Scientist: The target is the recombination enhancement function nuclease: MRSGWRLSDIMQSIINGNRKDRCYICGRYGSMQEHHMMHGTANRRNAEHYGLKVYLCPRCHHRVHCEPGGELDLELKKLAQAEFERKWGHKEWMKVFQKNYL

The starting nanobody is: QVQLVESGGGVVQPGRSLRLSCAASGSYPFFPLMGWYRQAPGKQRELVASISYDSSNINYADSVKGRFTISRDNSKNTMYLQMNSLKPEDTAVYYCYAATGYYSGSVSDSGDAYWGQGTQVTVSS

A model of the two together, with the target as the first chain:
Amino acid sequence: MRSGWRLSDIMQSIINGNRKDRCYICGRYGSMQEHHMMHGTANRRNAEHYGLKVYLCPRCHHRVHCEPGGELDLELKKLAQAEFERKWGHKEWMKVFQKNYL
Amino acid sequence: QVQLVESGGGVVQPGRSLRLSCAASGSYPFFPLMGWYRQAPGKQRELVASISYDSSNINYADSVKGRFTISRDNSKNTMYLQMNSLKPEDTAVYYCYAATGYYSGSVSDSGDAYWGQGTQVTVSS
């Protein structure tokens, strides 16, 4: 099969109500960027695998990246952990990401 | 498990002010959208105001624009509605809500949002 358009199945976000046409932080409509909620080489790969992603407008995405460990970044990590644990539990979160945010 | 508790309702004369509060308790860390609905006797429930997580996107019903101000304090998971220049037509039960995302369709008690028990506001001469 010539499958050039589907090179891999990208895991959809597990964050409910996460829309491609609205910023998850400010709620404005527009073109959104994917934001991986966990950072670092392994953490980003695992965030992609487990669907720990939200759609943010460019402004909000820039804000999160410009203040690593800031309040907004931290709240998104707490959300990622909460939704991951709903599906796979706290033990698996700690095995994968090695840090407790909740 | 999230519980929303409204406070600040009461009986006031026209032209006076009230401030409603809605405090969220529980372990859920993030509400991208919060807001207020109201329902007057014999009327359908209507949106009063809504506010995004960062407070940069705020919407008001036309009937309250310029008189009501919504705000939120994310460090306390608390939302406020400052209601100035109150009129008899503002008499209603006011319900706060907190949504976990932006869902298609209306906000409901079906698990895409949490709702408070309601607080009565009565504006009477």

Where do they meet?

Colleague: Numbering each chain sequentially, the binder's CDR1 lies against the target helix around Leu79, CDR2 meets target Ile25, Cys26 and Arg63, and CDR3 covers the target loop around Gly17 and Tyr24. All structures and outcomes here are computed, not measured.

Scientist: How do Ile58→Thr, Ala99→Leu, Thr100→Pro and Gly111→Pro affect complex formation? Only Thr100 has a steady contact, a backbone hydrogen bond to target Tyr24.

Colleague: It is predicted to be about the same, so the starting design remains the parent, our running best. Proline keeps that bond, and the other new residues stay uninvolved.

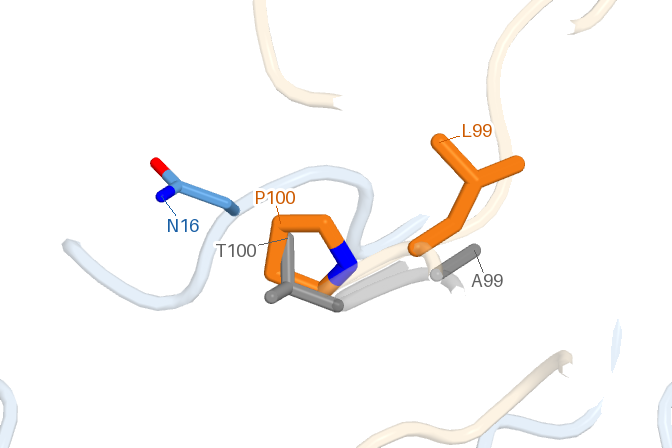
Thr100→Pro and Ala99→Leu with target Asn16, showing old side chains in gray, new in orange and target residues in blue. Here and below, any dashes link polar atoms that lie close in one sampled model; some don't hold up in repeat predictions, and the text doesn't count them.

Scientist: Do Tyr28→Thr, Pro29→Ile, Tyr103→Leu and Ser104→Ala raise binding? Tyr28 and Pro29 meet the target helix, Tyr103 covers target Asn16 and Gly17, and Ser104 grazes target Arg19.

Colleague: They don't; predicted binding falls sharply, with no reliable placement. Removing both aromatic rings may loosen CDR1 and CDR3 together.

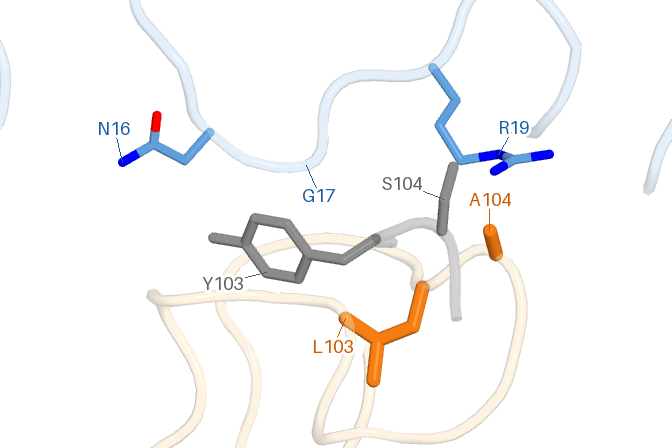
Tyr103→Leu and Ser104→Ala with target Asn16, Gly17 and Arg19.

Scientist: Should we expect improvement from Pro29→Ile alone? The proline rests on target Lys78, Leu79 and Ala82.

Colleague: Yes, improvement is expected, and this becomes the parent. Isoleucine makes no lasting contact, but binder Tyr28 shifts its hydrogen bonding from target Glu83 to Glu75. Removing proline's constraint probably lets the loop resettle.

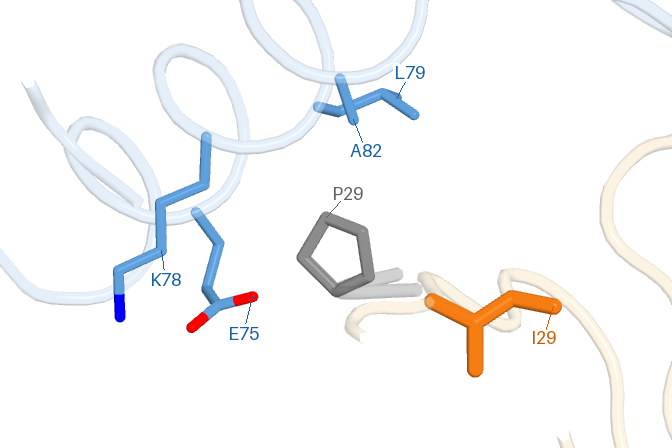
Pro29→Ile with target Glu75, Lys78, Leu79 and Ala82.

Scientist: What happens to recognition with Phe30→Trp, Asp54→Val and Tyr103→Leu? Phe30 touches target Tyr24, Glu75 and Leu79, Asp54 forms salt bridges with target Arg59 and Arg63, and Tyr103 covers target Asn16.

Colleague: Predicted recognition suffers badly, and no convincing complex emerges. Lost charge pairing or tryptophan's bulk could be responsible.

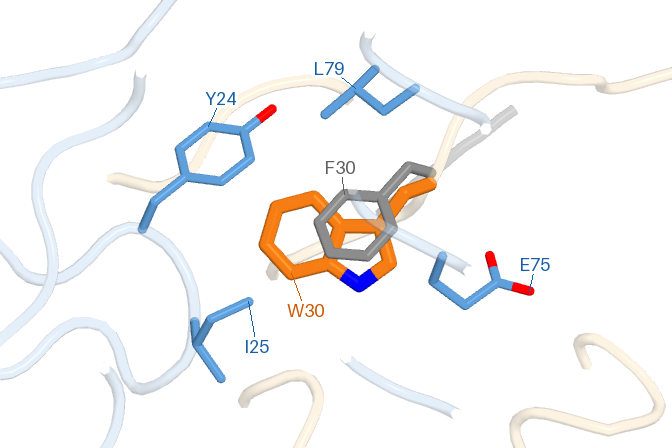
Phe30→Trp overlaid on the parent's pose, with target Tyr24, Glu75 and Leu79.

Scientist: Predict complex formation with Phe30→Met, Pro32→Thr and Ala99→Leu. Phe30 lies between target Tyr24 and the helix, Pro32 touches that same tyrosine, and Ala99 has no steady partner.

Colleague: It is predicted to be favoured, and all three carry forward. Met30 and Thr32 keep those contacts, Leu99 adds none, and binder Tyr53 gains a hydrogen bond to target Glu75. A more pliable CDR1 may fit better, though no change is isolated.

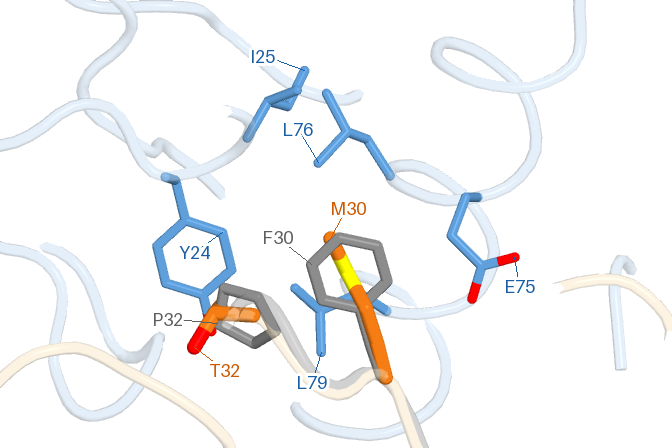
Phe30→Met and Pro32→Thr with target Tyr24, Glu75 and Leu79.

Scientist: Does Ser56→Val raise binding? Serine hydrogen-bonds to target Arg28 through backbone and side chain.

Colleague: It doesn't; it lowers predicted binding. Valine only brushes that arginine, and binder Asn57 loses contact with it, suggesting that the hydroxyl helps hold it in place.

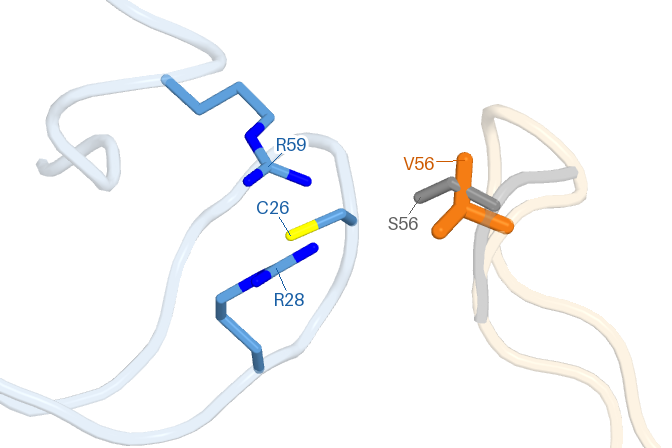
Ser56→Val with target Cys26, Arg28 and Arg59.

Scientist: Should Ser56→Tyr, replacing the same partner of target Arg28, improve the binder?

Colleague: No, expect a decline. Tyrosine leans on target Cys26, and the arginine bonds disappear. Its hydroxyl probably sits too far out to replace serine's.

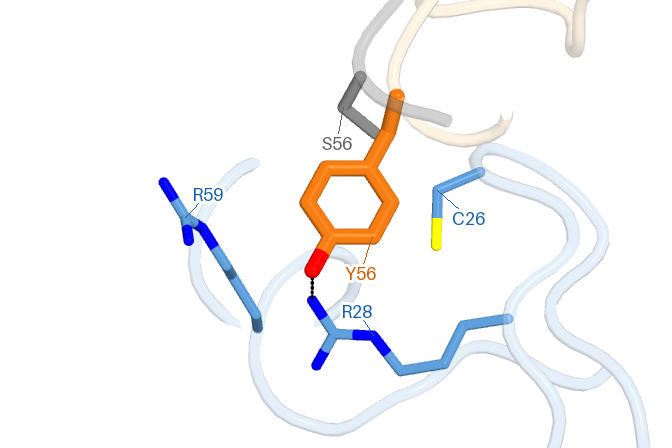
Ser56→Tyr with target Cys26, Arg28 and Arg59.

Scientist: How is recognition with Tyr28→Trp, Asp54→Gly, Gly101→Asp and Tyr103→Asp? Tyr28 lines the target helix, Asp54 pairs with target Arg63, and the others adjoin target Asn16 and Gly17.

Colleague: It suffers greatly in the prediction, leaving no dependable pose. Glycine cannot make the salt bridge, one of several plausible causes.

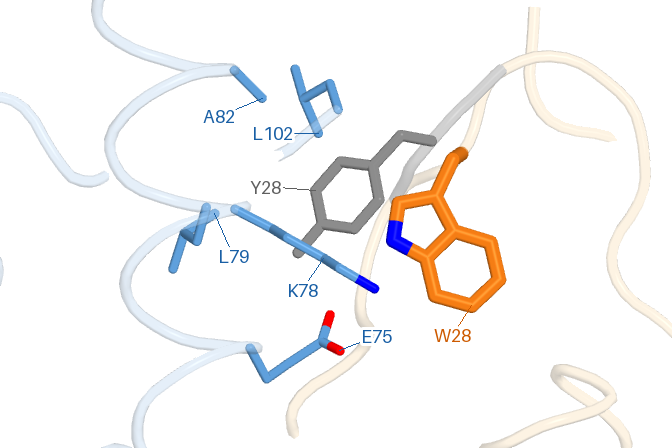
Tyr28→Trp overlaid on the parent's pose, with target Glu75, Lys78 and Leu79.

Scientist: What about complex formation with Ser52→Asp, Tyr53→Gly and Tyr102→Gln? Ser52 touches target Cys26; Tyr53 meets target Ile25, Leu72 and Glu75; Tyr102 spans target Arg19, Arg22, Tyr24 and Gly27.

Colleague: It is predicted to be strongly disfavoured, with the binder's position uncertain. Glycine and glutamine probably cannot replace those broad aromatic surfaces.

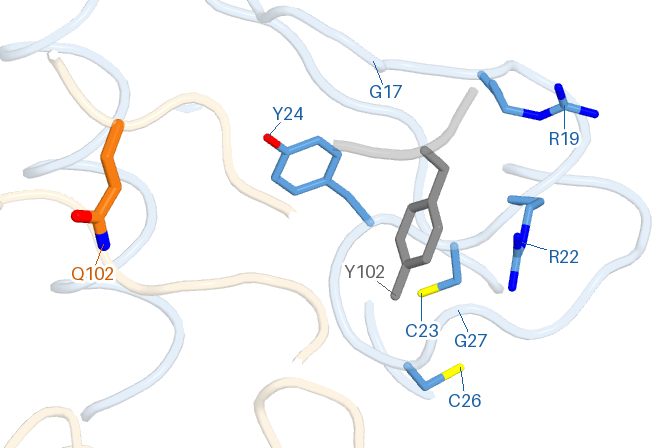
Tyr102→Gln overlaid on the parent's pose, with target Arg19, Arg22 and Tyr24.

Scientist: Do Phe31→Leu, Thr100→Pro, Gly111→Pro and Asp112→Asn raise binding? Thr100's backbone bonds to target Tyr24, Asp112 grazes target Asn16, and the others lack steady contacts.

Colleague: They do in the prediction, giving a new parent. Pro100 loses that bond and the new residues hardly touch the target, but binder Met30 reaches target Leu76 and binder Tyr103 hydrogen-bonds to target Asn16. The benefit may come indirectly, through loop shape.

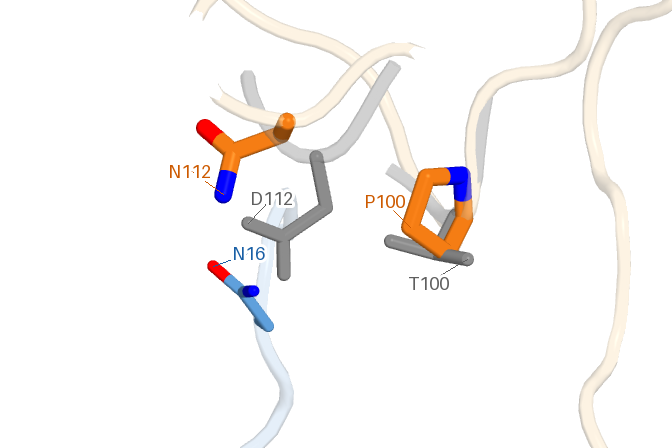
Thr100→Pro and Asp112→Asn with target Asn16.

Scientist: Should we expect improvement from Tyr28→Asn, Ser56→Glu, Asn57→Trp and Tyr103→His? The old residues hydrogen-bond to target Glu75, Arg28, Cys26 and Asn16, respectively.

Colleague: No, expect a steep decline. Asn28 retains only target Leu102, Trp57 and His103 make contact without hydrogen bonds, and binder Tyr53 loses its backbone bond to target Ile25. These losses likely add up, although Glu56 still bonds to target Arg28.

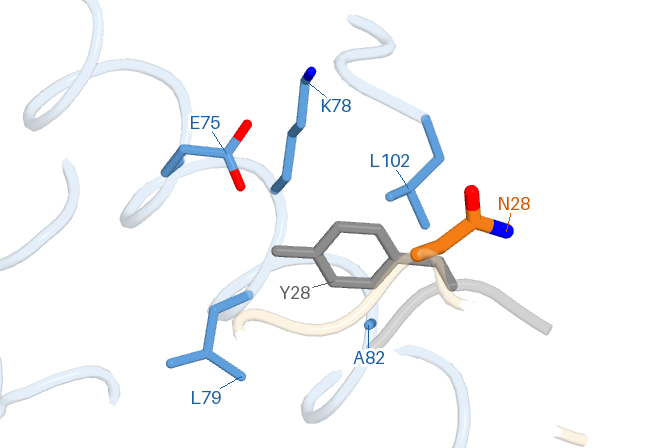
Tyr28→Asn with target Glu75, Leu79 and Leu102.

Scientist: How do Met30→Phe, Tyr102→Phe, Tyr103→Leu and Ser108→Gly affect recognition? Met30 meets target Tyr24 and the helix, Tyr102 and Tyr103 hold the target's Gly17 loop, and Ser108 has no regular partner.

Colleague: Modelled recognition suffers severely. Both phenylalanines preserve the contacts, but Leu103 only skims the loop and binder Tyr53 loses its bond to target Glu75. Either loss could matter.

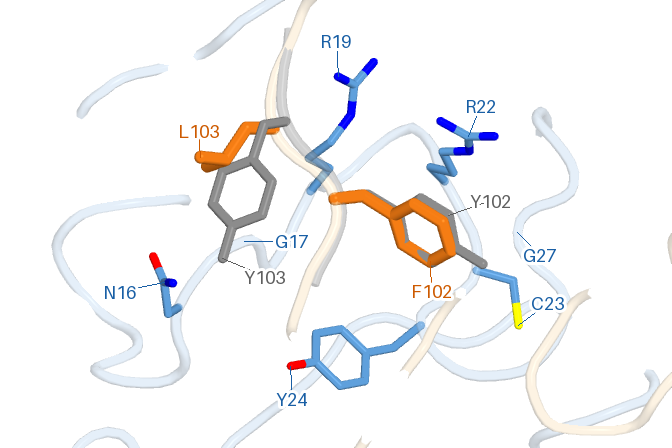
Tyr102→Phe and Tyr103→Leu with target Asn16, Gly17 and Tyr24.

Scientist: Predict complex formation for Thr32→Pro, Tyr53→Arg and Tyr103→Asp. Thr32 touches target Tyr24, Tyr53 target Leu72 and Glu75, and Tyr103 target Asn16 and Gly17.

Colleague: It is predicted to be heavily disfavoured. Pro32 keeps its contact, Arg53 pairs with target Glu75 but leaves Leu72, and Asp103 merely brushes target Arg19. The new salt bridge apparently cannot offset the lost aromatic packing.

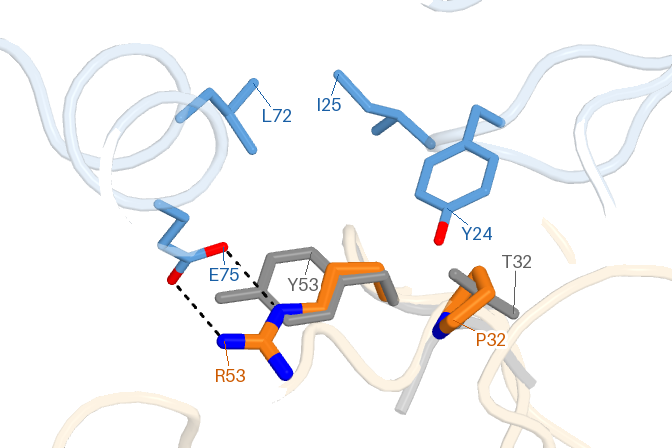
Tyr53→Arg and Thr32→Pro with target Tyr24, Leu72 and Glu75.

Scientist: Do Met30→Phe, Thr32→Pro, Ser104→Gly and Asn112→Asp raise binding? Met30 and Thr32 share target Tyr24, while the others graze target Arg19 and Asn16.

Colleague: They don't; computed binding drops greatly. Phe30 misses target Leu76, Pro32 and Asp112 loosen their contacts, and binder Tyr53 loses its bond to target Glu75. This hints that the Met30 and Thr32 pair matters, though such modest shifts hardly explain the drop's size.

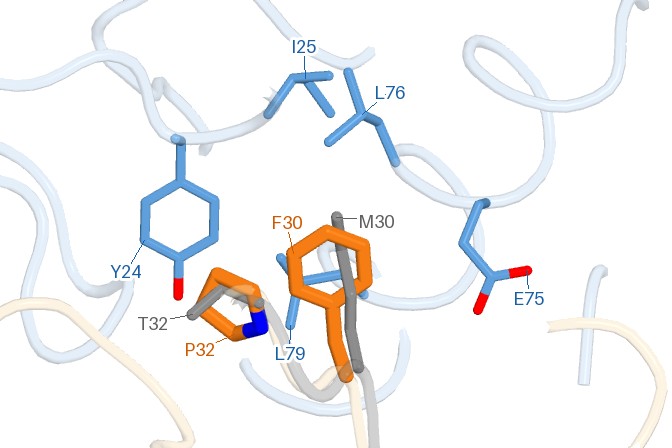
Met30→Phe and Thr32→Pro with target Tyr24, Glu75 and Leu76.

Scientist: Would Ser52→Leu, Asp54→Ser and Asn57→Asp improve the binder? All three old residues contact target Cys26, and Asp54 also pairs with target Arg63.

Colleague: No, expect a large decline, without a trustworthy pose. Leucine may crowd the site, while serine gives up the charge pair.

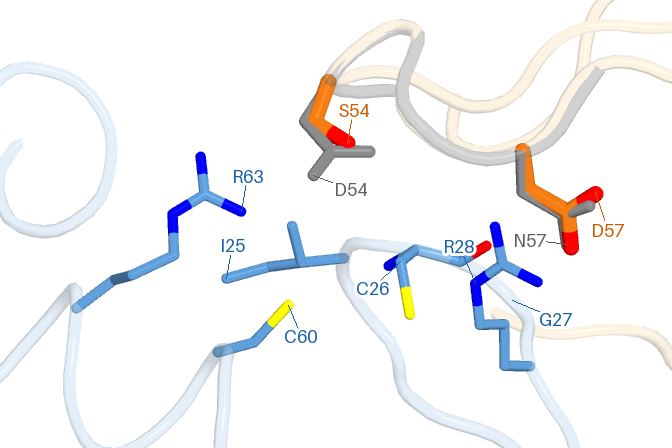
Asp54→Ser and Asn57→Asp overlaid on the parent's pose, with target Cys26, Arg28 and Arg63.

Scientist: What does Asp54→Val alone do to recognition? Besides target Arg63, the aspartate touches target Ile25 and Cys26.

Colleague: Predicted recognition suffers drastically, and the binder finds no assured position. Every variant replacing Asp54 behaves this way, suggesting that its salt bridge anchors CDR2.

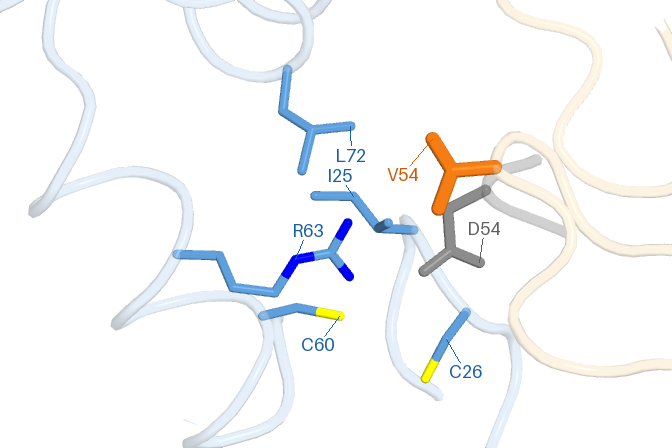
Asp54→Val overlaid on the parent's pose, with target Ile25, Cys26 and Arg63.

Scientist: How does complex formation respond to Met30→Asn, Ser52→Tyr, Asn57→Met and Tyr103→Ser? Met30 touches target Leu76 and Leu79, Ser52 and Asn57 target Cys26, and Tyr103 target Asn16.

Colleague: It is predicted to be strongly disfavoured, with no credible arrangement. Polar asparagine probably suits the leucines poorly, though any of these changes could contribute.

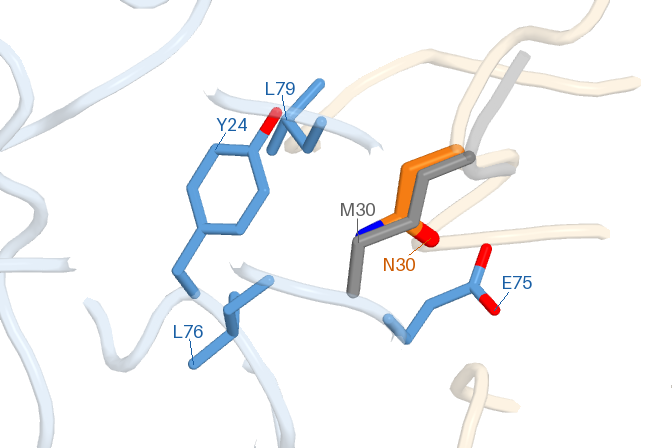
Met30→Asn overlaid on the parent's pose, with target Tyr24, Leu76 and Leu79.

Scientist: Which design is best overall?

Colleague: The one carrying Pro29→Ile, Phe30→Met, Phe31→Leu, Pro32→Thr, Ala99→Leu, Thr100→Pro, Gly111→Pro and Asp112→Asn. It is predicted to be far better than the start, with a confidently modelled interface: QVQLVESGGGVVQPGRSLRLSCAASGSYIMLTLMGWYRQAPGKQRELVASISYDSSNINYADSVKGRFTISRDNSKNTMYLQMNSLKPEDTAVYYCYALPGYYSGSVSDSPNAYWGQGTQVTVSS

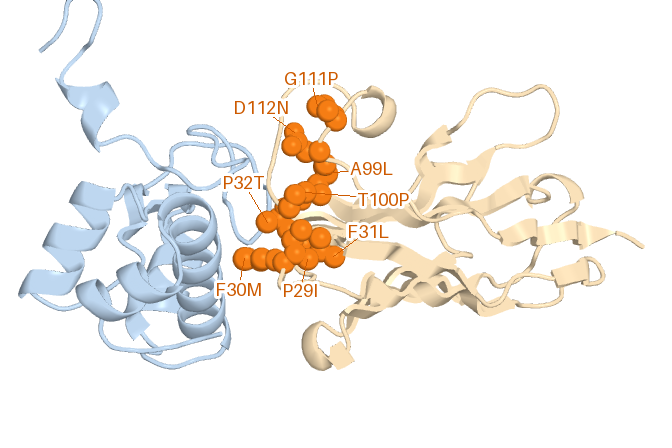
The final complex, with the target pale blue, the binder pale orange and side chains that differ from the start as orange spheres.

Scientist: What does this target want from a binder?

Colleague: The predictions favour acidic Asp54 facing target Arg63, small polar Ser56 beside target Arg28, and isoleucine over proline at binder position 29. Single changes support each of these.

Grouped changes suggest the rest: aromatic Tyr28 and Tyr53 that also hydrogen-bond to target Glu75, flexible hydrophobic Met30 against the target's leucines, Thr32 by target Tyr24, compact polar Ser52 and Asn57 at target Cys26, and aromatic rings at binder positions 102 and 103 over the target's Gly17 loop. The predictions argue against neutralising binder position 54, putting bulky or hydrophobic side chains at 56, restoring the CDR1 prolines, or trading interface tyrosines for small or charged residues.